The target is a ferredoxin from Pseudomonadota.

Target sequence: MYVILTTKPDEFHTVMEDGVTSVESYDYIFYGRKRANFTIAQIDGAERITIVEDTPPNIVNKVPSKLFESFGTLEEARAELDTLTHYGSMDIELRLV

Starting nanobody (VHH), numbered sequentially along the chain: EVQLVESGGGVVQPGRSLRLSCAASGFTISNAYIHWVRQAPGKGLEWIGNIYKSGSTDYNPSLKSLVTISRDDSTNTLYLQMNSLRAEDTAIYYCAKEAGAYYGRASAVPFAYWGKGTLVTVSS

In silico complex, binder last:
């Protein structure tokens, strides 16, 4: 079971704790600037995903992992990431990290 | 409810300037990333630029010399100043808000909320 986890600079980040395994990570480059990181991860027993807000008061959110859309294969997760980030003629790059 | 309402479009002569407005409601404009985007007839979407929460701006390099984005926090309004307008600047102009949600899929896209747009026609 694969999920897509997001970190957006100056907004929030996702913490890779025990039970979450990073498989692939991509930097989202929009008109030459990094705007996000997307990590395709496997959930290996984690019941919650930790997301930390990076603006005061820096709230820590424990989100049930079942609320994330999951994919049966890595290829399905990659295809969804491409779909989410495609804006036609805009200057967009997913850069494997 | 997040709402974005563009205004200030119309017919203008080439070489003139125009300022568009985007009235925001349902959120505080200084706590969001908001973009200007345009679509010329029969063309794809073109990103113009954005304003960060800090008030810093970022622009499409091809448009940087022609446009200025600003924000009035007291009126919750975003502005697009366009100078030296050309026929190719004819388009529907949208403001668009990034999602702030954390639930993976929706927060991945920069343009979660859109206004209905305002038409700018540059005609001699």
């Amino acid at each position: 079971m694969y999920v897509i986890l997001t970190t957006k600079p100056d907004e929030f980040h996702t913490v890779m704790e025990d039970g979450v395994t990073s498989v692939e990570s991509y930097d989202y480059i929009f008109y030459g600037r990094k705007r996000a990181n997307f990590t395709i991860a496997q959930i290996d027993g984690a019941e919650r995903i930790t997301i930390v807000e990076d603006t005061p008061p820096n709230i820590v959110n424990k989100v049930p992992s079942k609320l994330f859309e999951s994919f049966g294969t890595l290829e399905e997760a990659r295809a969804e990431l491409d779909t989410l980030t495609h804006y036609g003629s805009m200057d967009i790059e997913l850069r494997l990290v | 409810e997040v709402q974005l309402v563009e205004s200030g479009g119309g017919v203008v002569q080439p070489g003139r300037s125009l300022r568009l407005s985007c009235a925001a409601s349902g959120f505080t404009i200084s706590n969001a990333y908001i973009h200007w985007v345009r679509q010329a007839p029969g063309k794809g979407l073109e990103w113009i630029g954005n304003i960060y929460k800090s008030g810093s701006t970022d622009y499409n390099p091809s448009l940087k010399s022609l446009v200025t984005i600003s924000r009035d926090d007291s009126t919750n309004t975003l502005y697009l100043q366009m100078n030296s307008l050309r026929a190719e600047d004819t388009a529907i102009y949208y403001c668009a808000k990034e999602a702030g949600a954390y639930y993976g899929r929706a927060s991945a896209v920069p343009f979660a909320y859109w206004g209905k747009g305002t038409l700018v026609t540059v005609s001699s």

All structures and binding outcomes described here are computed predictions, and none has been tested by experiment.

## Variant 1: A101I, Y102F, F111S

For the CDR3 mutations A101I, Y102F and F111S, the predicted binding outlook is negative. In the starting design, the first parent, Ala101 grazes target Phe12, Tyr102 lies against target Phe12 and Ile51 and hydrogen-bonds to Glu53, and Phe111 meets target Phe30, Tyr87 and Met90. The variant cannot be placed reliably. Losing a hydroxyl and an aromatic ring may matter, but the effects are not separable.

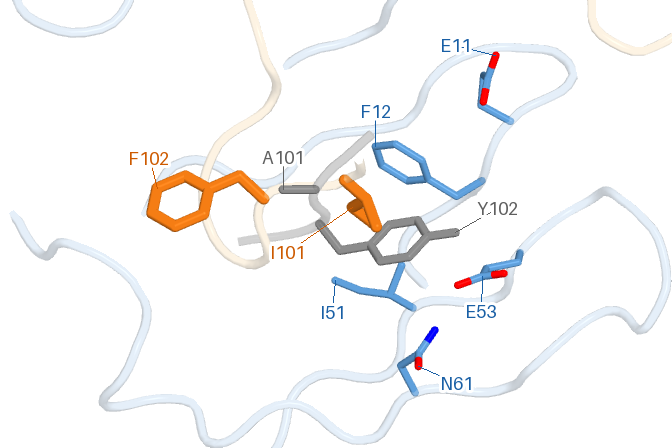
Y102F and A101I near target Phe12, Ile51 and Glu53, with old side chains gray, new ones orange and target residues blue. These views use one predicted model apiece and draw its polar contacts as dashes; the text counts only contacts that most of the models share.

## Variant 2: G104M

The prediction for G104M is that binding holds steady. Where glycine made only glancing contact, methionine rests on target Val63, Leu67 and Phe68 and forms a backbone hydrogen bond with Glu69. Binder Tyr103 takes over Tyr102's bond to target Glu53, suggesting a rearrangement without net benefit. The parent is retained.

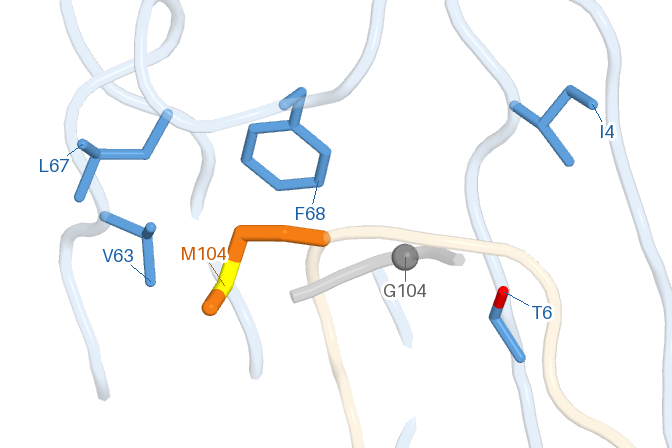
G104M beside target Val63, Leu67 and Phe68.

## Variant 3: N50H, E98Y, Y102F

With N50H, E98Y and Y102F, the modelled association seems to deteriorate, and the parent stays. No dependable complex emerges. All three positions had polar partners on the target: Asn50 in CDR2 bonded to Arg35, Glu98 paired with Lys8 and Arg35, and Tyr102 bonded to Glu53. Disturbing these together plausibly explains the decline.

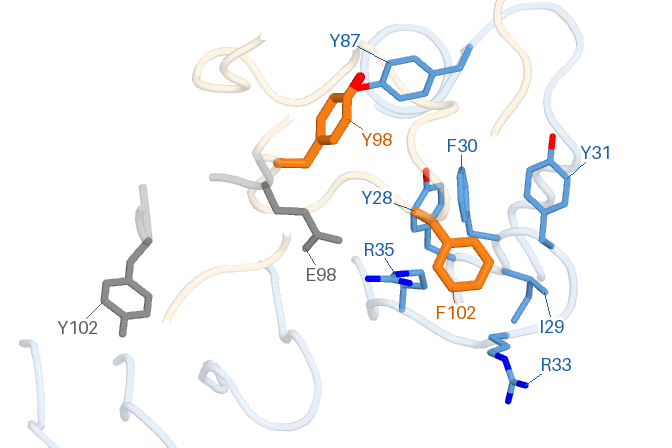
Y102F and E98Y, overlaid on the parent's pose, with target Tyr28, Phe30, Arg35 and Tyr87.

## Variant 4: P110H

When P110H is introduced, binding rises according to the model. This CDR3 proline lay against target Tyr28 and Tyr87, whereas histidine only brushes Tyr87. Binder Val109 moves from target Leu84 to Tyr28. Histidine's own contacts do not explain the gain, though releasing proline's backbone constraint may help the loop settle. This variant becomes the parent.

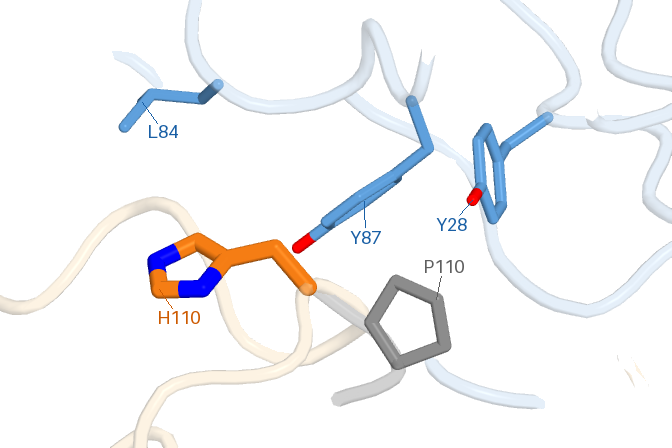
P110H beside target Tyr28, Leu84 and Tyr87.

## Variant 5: Y52L, E98R, S107K

For Y52L, E98R and S107K, the computed outlook is unfavorable, and none is kept. Binder Tyr52 and Ser107 only skimmed target Arg35 and Leu84, respectively, but Glu98 formed a salt bridge with target Lys8. The variant has no reliable placement. Repulsion between arginine and that lysine is a plausible cause, although E98R is not tested alone.

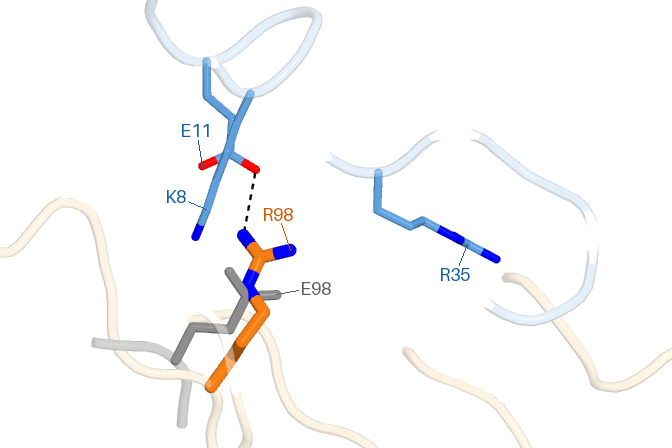
E98R near target Lys8, Glu11 and Arg35.

## Variant 6: A106L

The expectation for A106L is essentially unchanged binding. Alanine lightly touched target Ile4, Thr6, Phe38 and Leu84, while leucine sits against Glu80 and the helical Leu84. This part of CDR3 apparently accommodates bulk without rewarding it, and the parent stands.

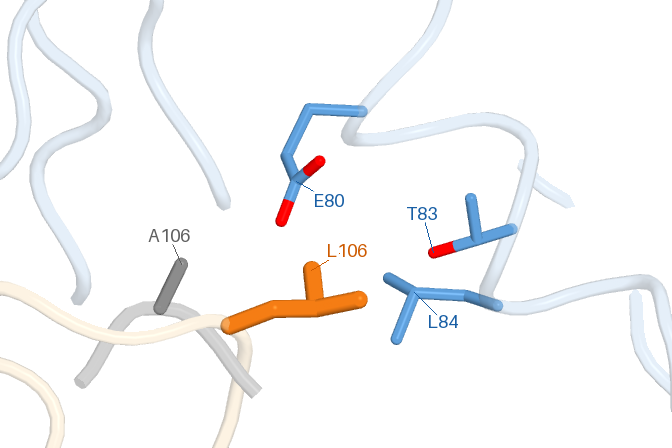
A106L, with the parent overlaid on the new pose, beside target Glu80, Thr83 and Leu84.

## Variant 7: A108D

With A108D, the predicted association seems to hold. Alanine grazed target Lys8, yet aspartate finds no lasting partner despite its complementary charge. Binder Gly104 and Arg105 gain backbone hydrogen bonds to target Thr6, while Ala101 loses its packing against target Phe12. These changes may cancel, and the mutation is dropped.

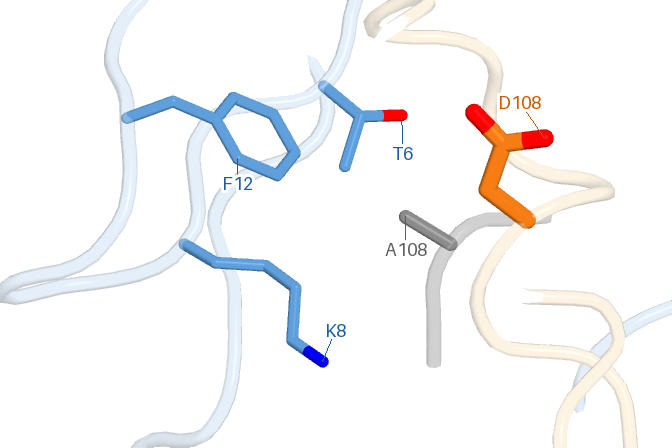
A108D near target Thr6, Lys8 and Phe12.

## Variant 8: Y103L, A106S, F111M

When Y103L, A106S and F111M are combined, modelled binding drops, so the parent remains. Leu103 makes only marginal contact, as tyrosine did, and Ser106 settles against target Phe38 and Leu84. Met111 keeps target Phe30 and Tyr87 but loses Met90, and binder Asp58 loses its salt bridge to target Arg35. Either loss could contribute, but no single mutation can be blamed.

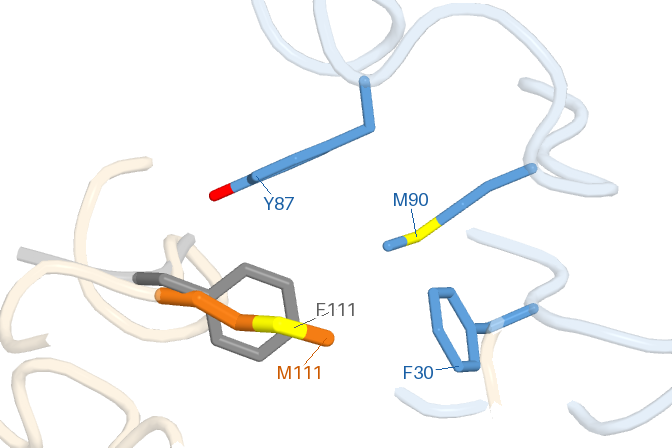
F111M beside target Phe30, Tyr87 and Met90.

## Variant 9: G104W

For G104W, the predicted outlook is neutral. Tryptophan lies on target Val63 and Phe68, where glycine scarcely reached Leu67, Phe68 and Glu69. As with methionine, covering this hydrophobic patch from position 104 appears to add little, and glycine stays.

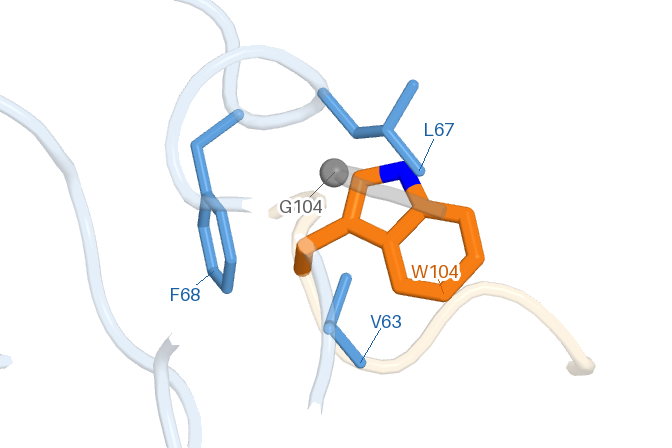
G104W beside target Val63, Leu67 and Phe68.

## Variant 10: F111N

The prediction for F111N is that binding deteriorates sharply. Phenylalanine sat among target Phe30, Tyr87 and Met90, with a backbone hydrogen bond to Tyr87. With asparagine, no trustworthy complex is obtained. A small polar amide presumably cannot replace the ring in this nonpolar cluster, and the mutation is discarded.

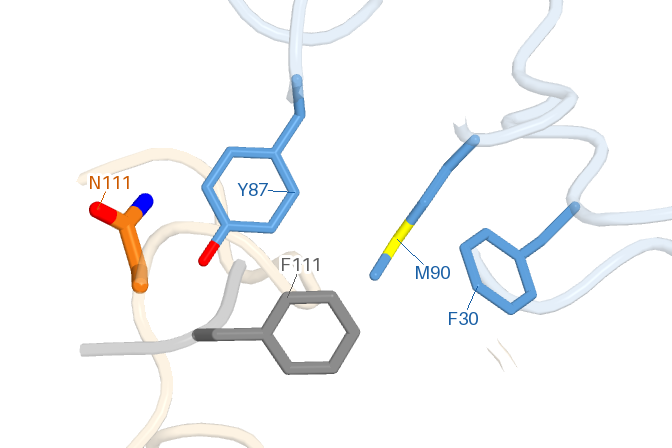
F111N with target Phe30, Tyr87 and Met90.

## Variant 11: F111L

With F111L, the computed association appears to hold. Leucine gives up target Phe30 and Met90 but preserves both packing and the backbone bond with Tyr87, while binder Lys53 gains a salt bridge to target Glu11. Hydrophobic character therefore seems more important here than aromaticity. The parent is unchanged.

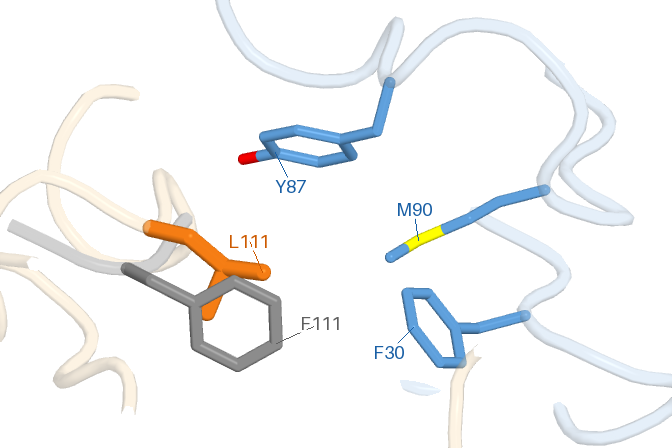
F111L with target Phe30, Tyr87 and Met90.

## Variant 12: Y33V, H110G, F111M

When Y33V, H110G and F111M are introduced, binding holds steady in the model, and none is carried forward. In CDR1, valine largely withdraws from target Glu11. Gly110 brushes target Tyr87 as histidine did, hinting that the imidazole is dispensable. Met111 keeps target Phe30, Met90 and the backbone bond to Tyr87.

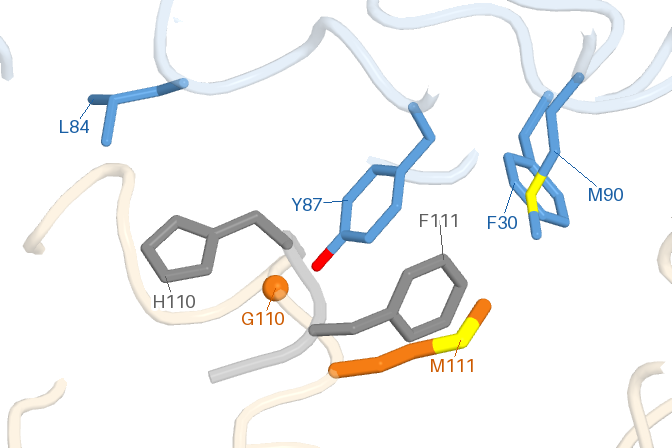
F111M and H110G near target Phe30, Leu84, Tyr87 and Met90.

## Variant 13: A101G

For A101G, the predicted binding outlook is positive. Alanine rested on target Phe12, which glycine hardly reaches. Instead, binder Tyr102 gains packing against target Phe12 and Ile51, and Tyr103 against target Val63. Removing the methyl group may give CDR3 the room or flexibility to seat its tyrosines on these strand residues. The new parent carries A101G and P110H.

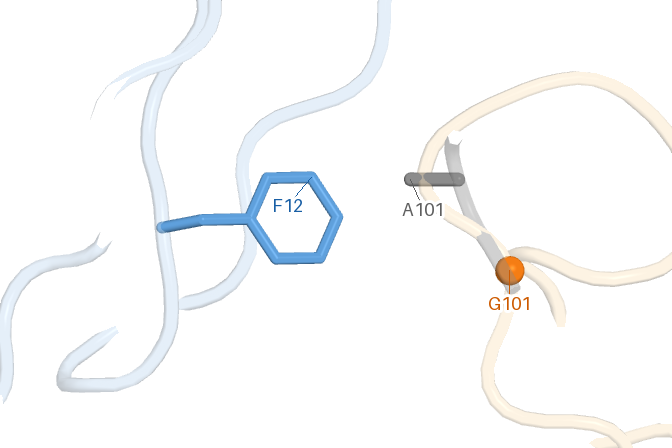
A101G beside target Phe12.

## Variant 14: F111M

The expectation for F111M alone is weaker binding. Methionine reaches target Phe30 but surrenders phenylalanine's packing on Tyr87 and Met90 and its backbone bond to Tyr87. A new hydrogen bond from binder His110 to that tyrosine apparently fails to compensate, and the parent is kept.

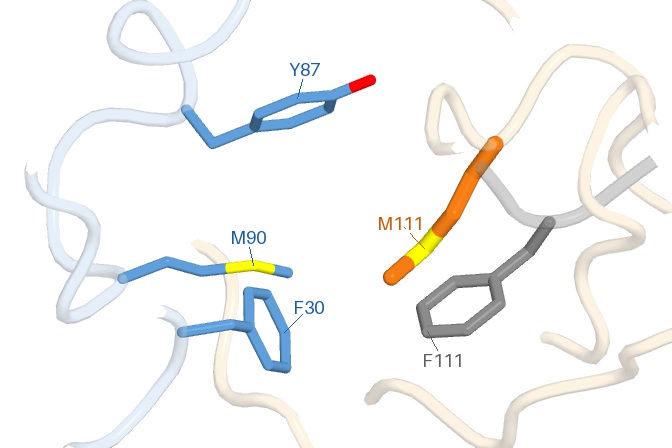
F111M near target Phe30, Tyr87 and Met90.

## Variant 15: Y33H

With Y33H, the modelled association seems unchanged. Histidine, also a polar ring, reproduces tyrosine's packing and hydrogen bond with target Glu11. Elsewhere, binder His110 gains a bond to target Tyr28 while Glu98 loses its salt bridge to target Lys8, perhaps an even exchange. The mutation is not adopted.

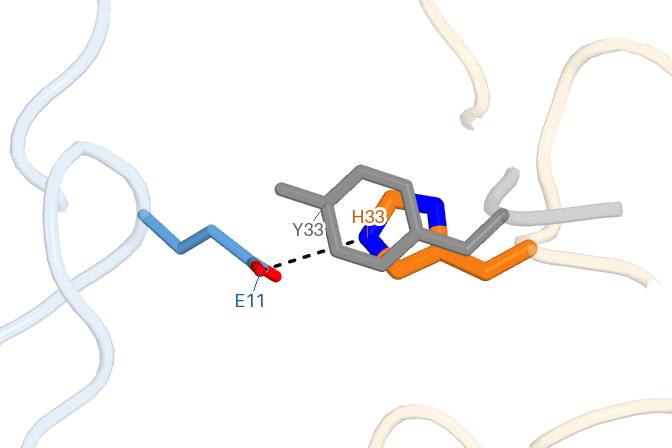
Y33H beside target Glu11.

## Variant 16: I34M

When I34M is introduced, predicted binding drops, leaving the parent in place. Neither side chain at this CDR1 position makes sustained contact with the target, so the contacts do not explain the result. An effect on the nanobody's internal packing is possible.

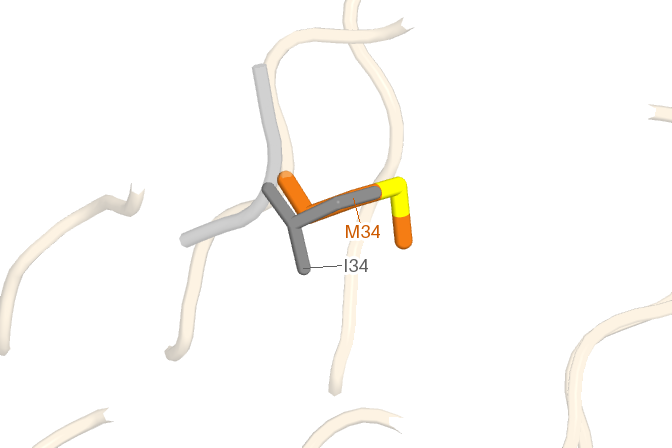
I34M, with no target residue close enough to be drawn.

## Variant 17: F111H

For F111H, the computed outlook is strongly negative, and the parent stands. Histidine retains phenylalanine's contacts with target Tyr87 and Met90 and adds a hydrogen bond to Tyr87. However, binder Ser107 detaches from target Thr6, and Asp58 loses its salt bridge to target Arg35. These losses, with the cost of burying a polar ring, may outweigh the extra bond.

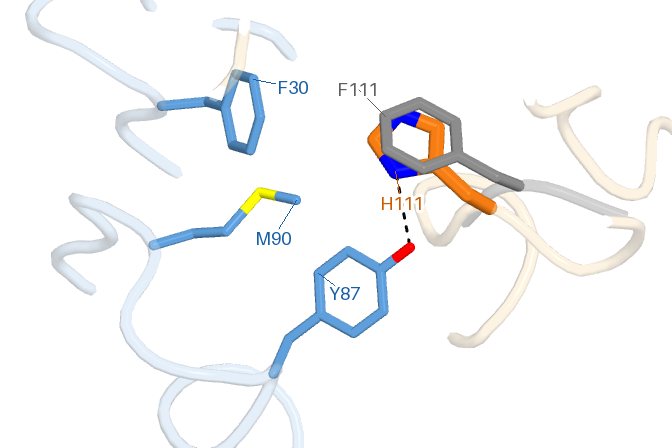
F111H beside target Phe30, Tyr87 and Met90.

## Variant 18: Y33N, I34M, F111M

The prediction for Y33N, I34M and F111M together is improved binding, and all three are kept. Asn33 loses tyrosine's hydrogen bond to target Glu11, and Met34 remains out of contact. Met111 loses target Met90 but, unlike in variant 14, keeps its packing and backbone bond with Tyr87. Binder Tyr52 gains packing on target Arg35 and Tyr103 shifts from target Val63 to Leu67, although binder Asp58 and Arg105 each lose a salt bridge. Because I34M and F111M were each unfavorable alone and Y33N is never isolated, the gain may depend on the combination. The contacts do not fully explain it.

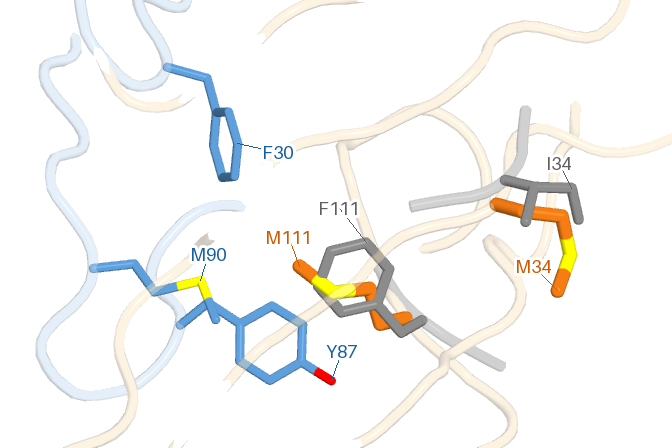
F111M and I34M, with target Phe30, Tyr87 and Met90.

## The resulting design and the target's preferences

Variant 18 is the best design overall. It carries Y33N, I34M, A101G, P110H and F111M, has a confidently modelled interface, and is predicted to bind far better than the starting nanobody.

Final sequence: EVQLVESGGGVVQPGRSLRLSCAASGFTISNANMHWVRQAPGKGLEWIGNIYKSGSTDYNPSLKSLVTISRDDSTNTLYLQMNSLRAEDTAIYYCAKEAGGYYGRASAVHMAYWGKGTLVTVSS

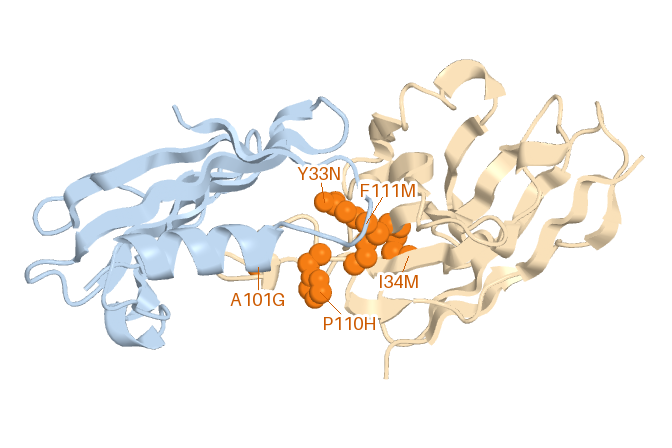
The final complex, with the target pale blue, the binder pale orange and side chains that differ from the start as orange spheres.

The predictions favor a binder that covers two largely hydrophobic regions of the target. At the first, binder Val37, Trp47, Val109, Met111 and Trp114 together cover target Tyr28, Phe30, Tyr31, Tyr87 and Met90. Position 111 is best served by a sizeable nonpolar side chain that preserves the backbone bond to Tyr87: phenylalanine, leucine or, in some backgrounds only, methionine. At the second, binder Tyr102 and Tyr103 cover target Phe12, Ile51, Leu67 and Phe68, with Tyr102 hydrogen-bonding to Glu53 and Asn61. Within CDR3, glycine is preferred to alanine at 101, and histidine to proline at 110.

The target's basic residues appear to call for acidic or polar partners. Binder Glu98 pairs with target Lys8 and Arg35, Asp58 pairs with target Arg33, and Asn50 and Tyr52 hydrogen-bond to Arg35. The predictions argue most clearly against polar residues at 111 and, on the weaker evidence of combined mutations, against replacing Glu98 or Tyr102. Extra bulk at binder positions 104 or 106, or a negative charge at 108, brings no predicted benefit.